Mutating a nanobody against EsaG

The starting design was a 121-residue nanobody set against a largely acidic, helical face of EsaG, a type VII secretion system protein from Staphylococcus aureus. All structures and binding outcomes here were computed, not measured.

EsaG sequence: MTFEEKLSKIYNEIANEISSMIPVEWEKVYTMAYIDDGGGEVFFNYTKPGSDDLNYYTNIPKEYNISVQVFDDLWMDLYDLFEELRDLFKEEDLEPWTSCEFDFTREGELKVSFDYIDWINSEFGQIGRQNYYKYRKFGILPETEYEINKVKEIEQYIKELEE

Starting nanobody: ELQLVESGGGLVQAGGSLTVSCAASGFTFSKKRMGWSRQAPGKERELVAGISRNDITEYADTVKGRFTISRDNAKNTLYLQMNSLKPEDTAMYYCARRSFDSWDRSPGWYWGQGTQVTVSG

Numbering is sequential along each chain, with no antibody scheme. In the nanobody's CDR1 loop, K32 and R33 met target D77 and D80. CDR2 gathered around target E84, while CDR3 covered target W75 and M76 and formed salt bridges with nearby aspartates. Every mutation was made in the nanobody, and each mutant was built on and compared with the current lead, the best design up to that point.

1. The first mutant was E58T+F100V. E58 had no stable target contact, while F100 lay against target D72, W75 and M76. The predicted affinity improved, and the pair was kept. T58 grazed target D87, V100 retained D72 and M76, and binder I56 gained packing against target L88. Removing a negative charge near D87 may have helped, although the two mutations were not separated.

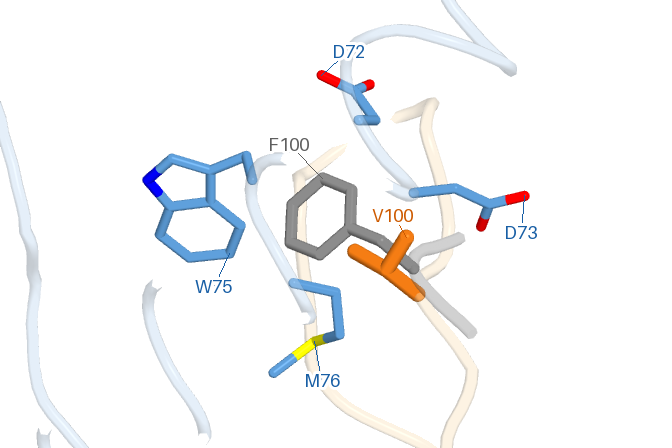
F100V beside target D72, D73, W75 and M76, with the old side chain gray, the new one orange and target residues blue. Each close-up shows one of several predicted models, with close polar atoms joined by dashes; the text goes by what most predictions agree on, which may be fewer bonds.

2. T58S removed a methyl group from the threonine that grazed target D87. The computed effect on binding was about neutral, and T58 stayed. Serine made no lasting contact, suggesting that the light touch on D87 mattered little.

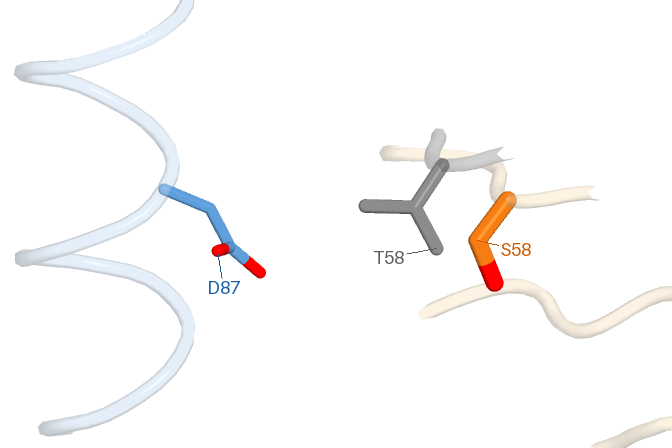
T58S near target D87.

3. S99Q+S106R replaced two CDR3 serines, of which only S99 reached the target, brushing M76. The modelled outcome was an improvement, and both were carried forward. Q99 still brushed M76, R106 just reached target Q126, and binder K32 and R97 gained salt bridges to target D73. Added positive charge or a better seated loop could have been responsible.

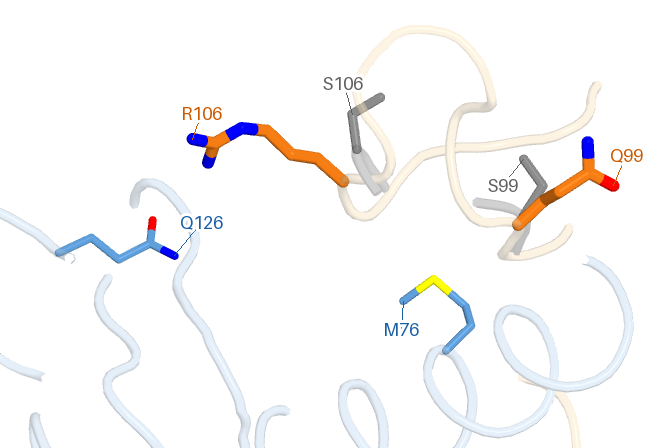
S99Q+S106R with target M76 and Q126.

4. R97Y put an aromatic ring in place of an arginine paired with target D73. The change seemed to do little to predicted binding, and R97 stayed. Tyrosine made no stable contact, so the salt bridge appeared dispensable, perhaps because binder K32 also engaged D73.

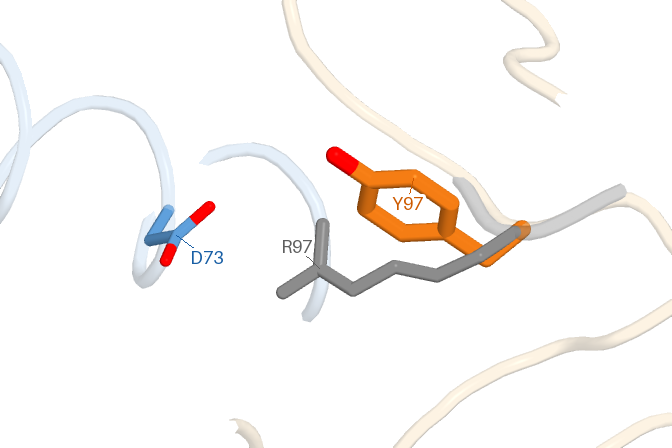
R97Y near target D73.

5. T58I+V100L altered the threonine beside target D87 and the valine resting on target D72, W75 and M76. The pair was predicted to be detrimental and was dropped. Both new residues kept the same partners, but binder R33 lost its hold on target D80, and binder R97 its bridge to target D73. The cost may therefore have been indirect.

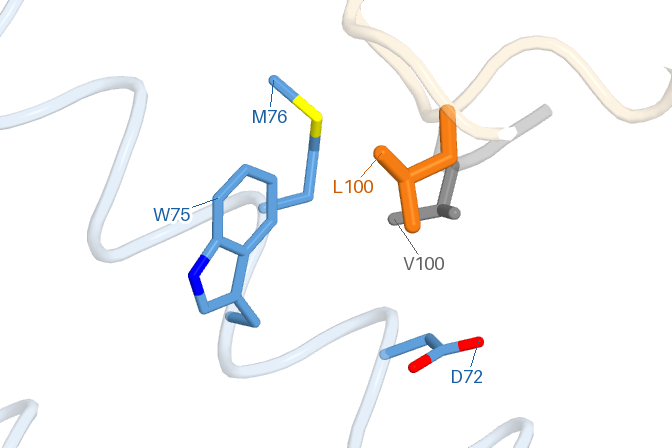
V100L against target D72, W75 and M76.

6. V100F restored the original phenylalanine where valine touched target D72, W75 and M76. The predicted interface was about as good as that of the current lead, which kept V100. The ring covered the same three residues, so its extra bulk apparently added nothing.

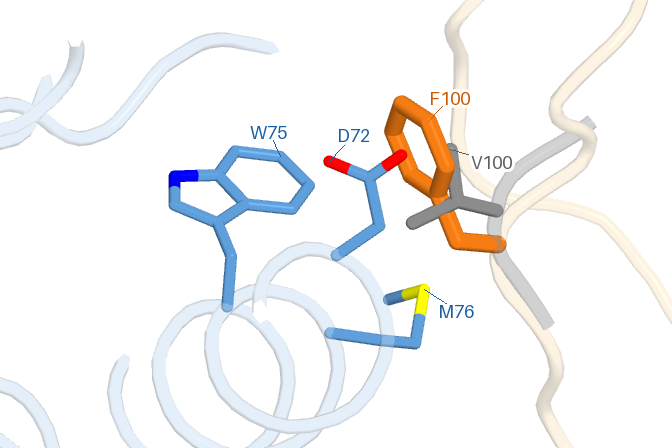
V100F against target D72, W75 and M76.

7. S52N+G108L changed a serine hydrogen-bonded to target E84 and a glycine that skimmed target M76. Predicted affinity declined sharply, and neither was kept. N52 touched E84 without the hydrogen bond, L108 found no steady partner, and binder R33 lost its contacts with target D80. Either the missing bond or the loss of glycine's flexibility could have contributed.

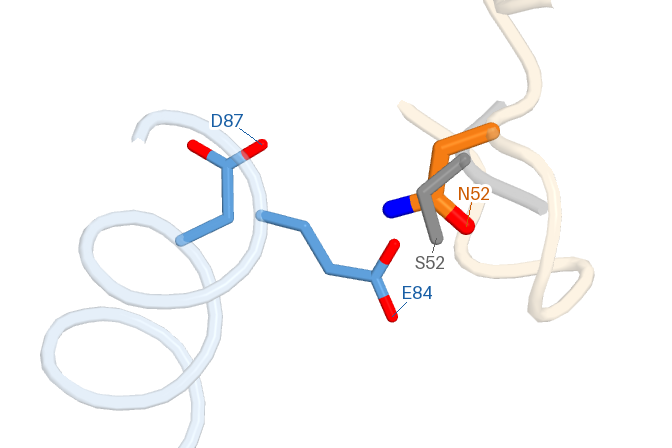
S52N with target E84 and D87.

8. D55G removed a CDR2 aspartate that had no consistent target contact. The computed effect was slightly favorable, and G55 entered the current lead. Glycine only brushed target E84, so the gain may have come from less repulsion with the acidic surface or an easier loop turn.

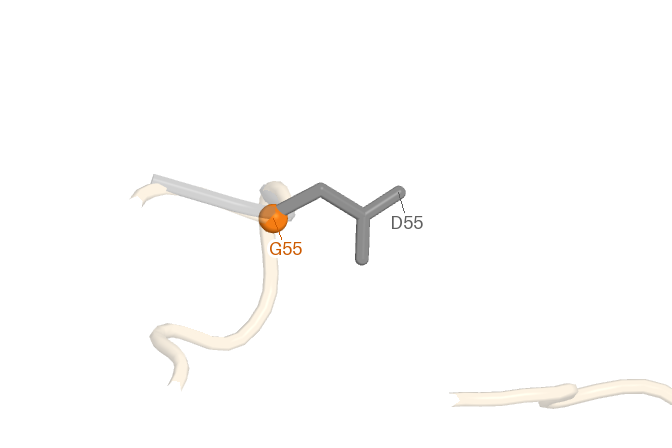
D55G, with no target residue close enough to be drawn.

9. K32H replaced a lysine that bridged target D73 and D77 and lay along D77. The outcome was a large loss in modelled binding, and the mutant was discarded. Histidine scarcely reached D77 and formed neither salt bridge. Being shorter and mostly uncharged, it was probably a poor match for the two carboxylates.

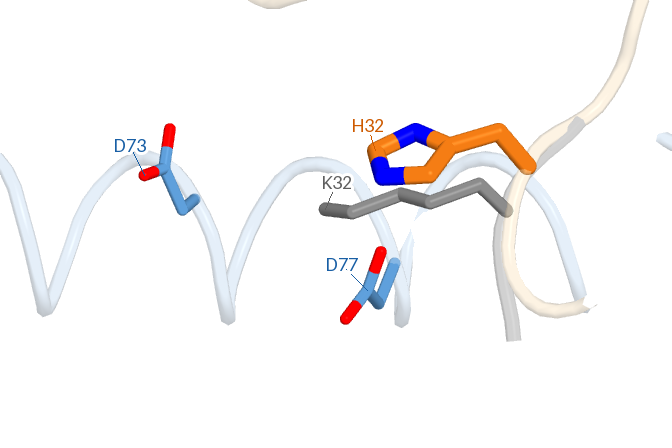
K32H near target D73 and D77.

10. K32R offered a different positive group to the same target pair, D73 and D77. The change seemed to hurt predicted binding, and K32 stayed. Arginine made both salt bridges but lost the packing against D77, and binder R97 lost its bridge to D73. Charge alone was apparently insufficient, and lysine's slimmer tip may have fitted better.

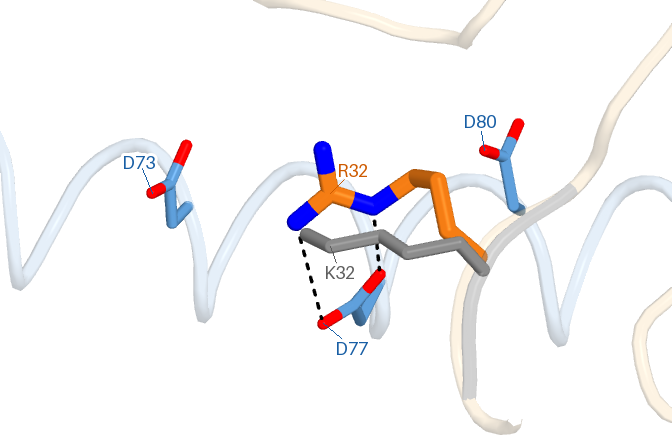
K32R with target D73, D77 and D80.

11. Q99S+V100L changed the glutamine brushing target M76 and the valine on target D72, W75 and M76. The pair was predicted to weaken binding and was set aside. Those contacts persisted, but binder K32 lost packing against target D77, and binder R53 its bridge to target E13. Leucine had now appeared in two weaker mutants, though in neither alone.

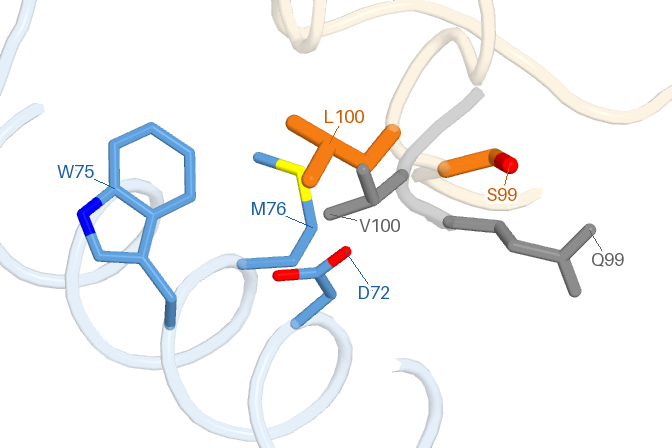
Q99S+V100L with target D72, W75 and M76.

12. S52H+R98N replaced the serine bonded to target E84 and an arginine that lay on target M76 and bridged D80 and E83. The modelled interface roughly equalled that of the current lead, which was retained. H52 contacted target E83, E84 and D87, hydrogen-bonding to D87, while N98 kept the packing and hydrogen-bonded to D80. These new contacts may have offset the lost ones.

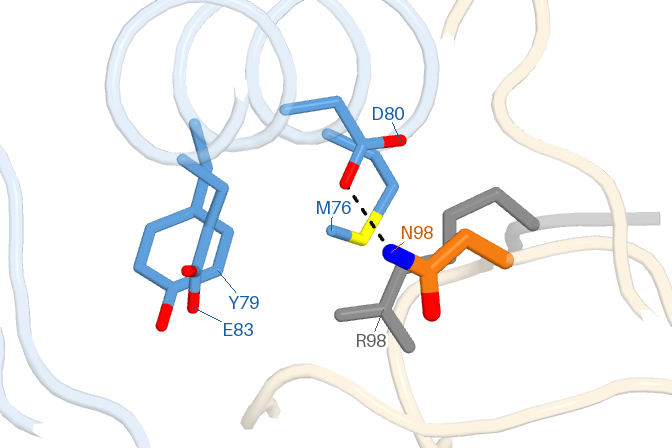
R98N with target M76, Y79, D80 and E83.

13. I56R+P107I changed two packing residues, I56 on target E84, D87 and L88, and P107 on target W75, M76 and Y79. Predicted affinity fell steeply, and both were rejected. R56 traded its packing for salt bridges to target E84 and E91, I107 kept proline's partners, and binder K32 lost its bridge to target D73. The new charge pairs apparently could not repay lost packing, lost proline rigidity, or both.

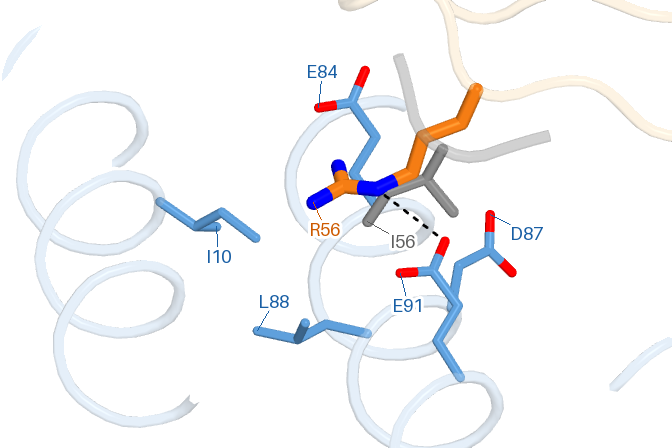
I56R with target I10, E84, D87, L88 and E91.

14. Q99S alone shortened the glutamine at the edge of target M76. The computed effect was slightly unfavorable, so Q99 stayed. Serine still brushed M76, but binder K32, R33 and R53 each lost a salt bridge, suggesting an indirect role for glutamine. The greater loss in mutant 11 implied that V100L had carried its own cost.

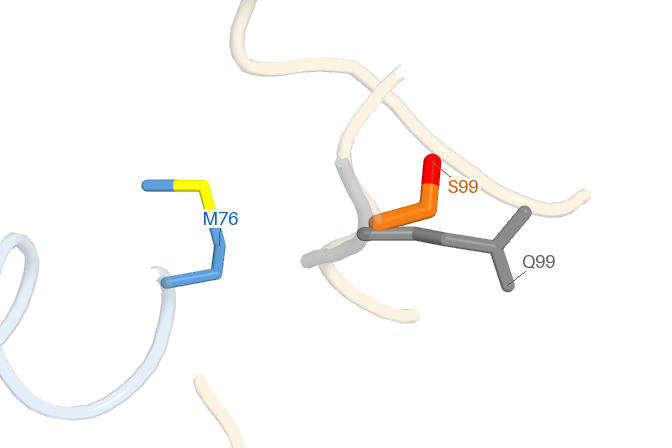
Q99S beside target M76.

15. K32N+P107V replaced the lysine bridging target D73 and D77 and the proline on target W75, M76 and Y79. The outcome was a large loss in predicted binding, and the pair was dropped. The nanobody shifted, with N32 making no stable contact and V107 leaving M76 and gaining a backbone hydrogen bond to target G40. Losing the lysine was a plausible cause, given K32H, but P107V may have shared responsibility.

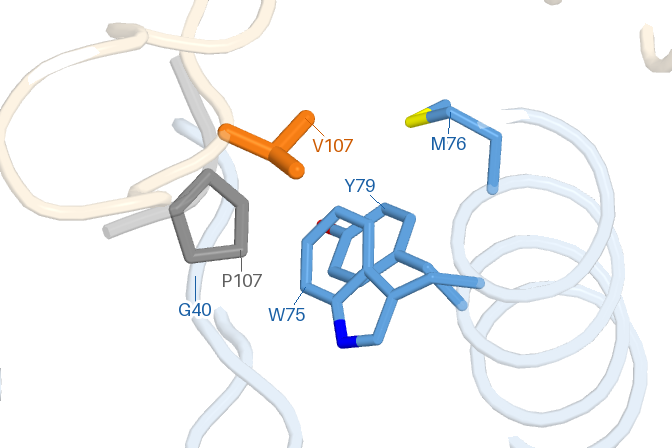
P107V with target G40, W75, M76 and Y79, the old binder laid onto the new pose.

16. R33K exchanged an arginine that lay on target D80 and bridged both D80 and E83. It was predicted to be slightly beneficial and joined the current lead. Lysine kept the D80 packing and only the E83 bridge, so the contacts did not explain the gain.

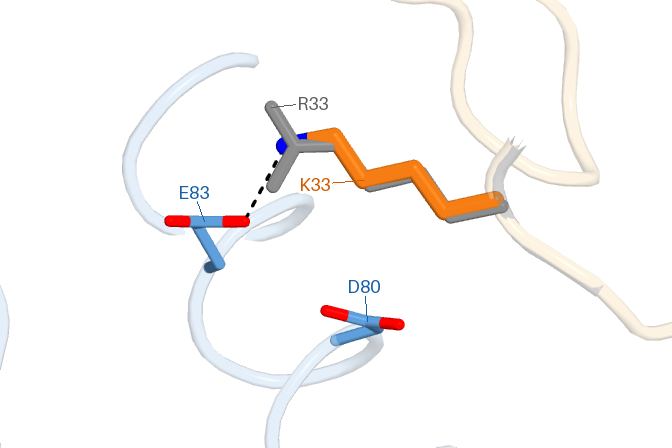
R33K with target D80 and E83.

17. V100M lengthened the side chain resting on target D72, W75 and M76. The predicted interface was about level with that of the current lead, and V100 stayed. Methionine touched D72 and W75 but not M76, suggesting that this patch accepted several hydrophobic shapes.

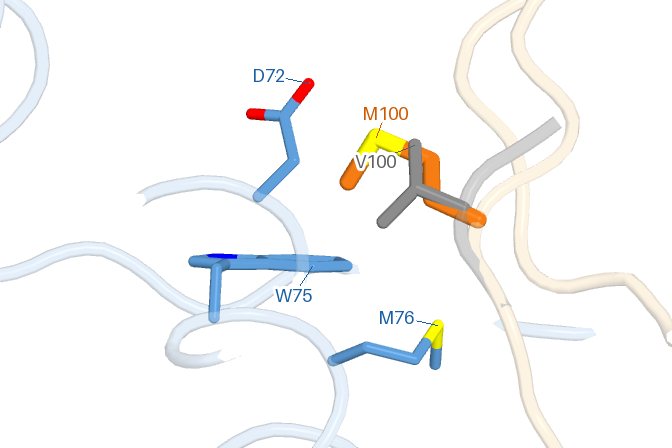
V100M with target D72, W75 and M76.

18. W103D placed an acid where a CDR3 tryptophan had no lasting target contact. Predicted affinity showed no real departure from the current lead, and W103 stayed. Aspartate also found no partner, so this position probably lay outside the interface.

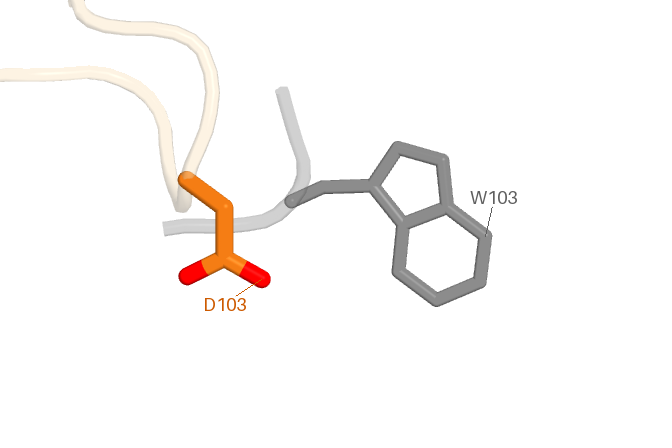
W103D, with the old binder laid onto the new pose and no target residue close enough to be drawn.

The best design overall was mutant 16, carrying R33K+D55G+E58T+S99Q+F100V+S106R. It was predicted to bind far better than the starting nanobody, with a confidently modelled interface.

Final nanobody: ELQLVESGGGLVQAGGSLTVSCAASGFTFSKKKMGWSRQAPGKERELVAGISRNGITTYADTVKGRFTISRDNAKNTLYLQMNSLKPEDTAMYYCARRQVDSWDRRPGWYWGQGTQVTVSG

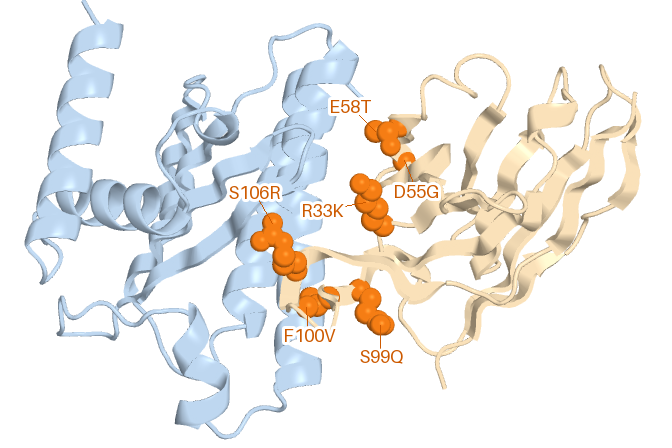
The whole final complex, with EsaG pale blue, the nanobody pale orange and the side chains that differ from the start as orange spheres.

The predictions favored a binder that met EsaG's acidic helices with positive charge while covering their hydrophobic patches. The clearest preference was for lysine at binder position 32, against target D73 and D77, where even arginine fell short. Binder K33 and R98 engaged target D80 and E83, and binder R105 paired with target D72. In CDR2, the small polar S52 and N54 hydrogen-bonded to target E84, and binder R53 bridged target E13. Nonpolar packing came from binder I56 on target L88, and from binder V100 and P107 around target W75 and M76. Phenylalanine or methionine served about as well as valine at position 100, whereas leucine appeared less suitable.

The favored designs also lacked acids at binder positions 55 and 58 and carried Q99 and R106, though the changes at 58 and 106 arrived only in pairs. Above all, the predictions argued against replacing binder K32 and against the combinations S52N+G108L and I56R+P107I, the latter showing that new salt bridges did not guarantee better modelled binding.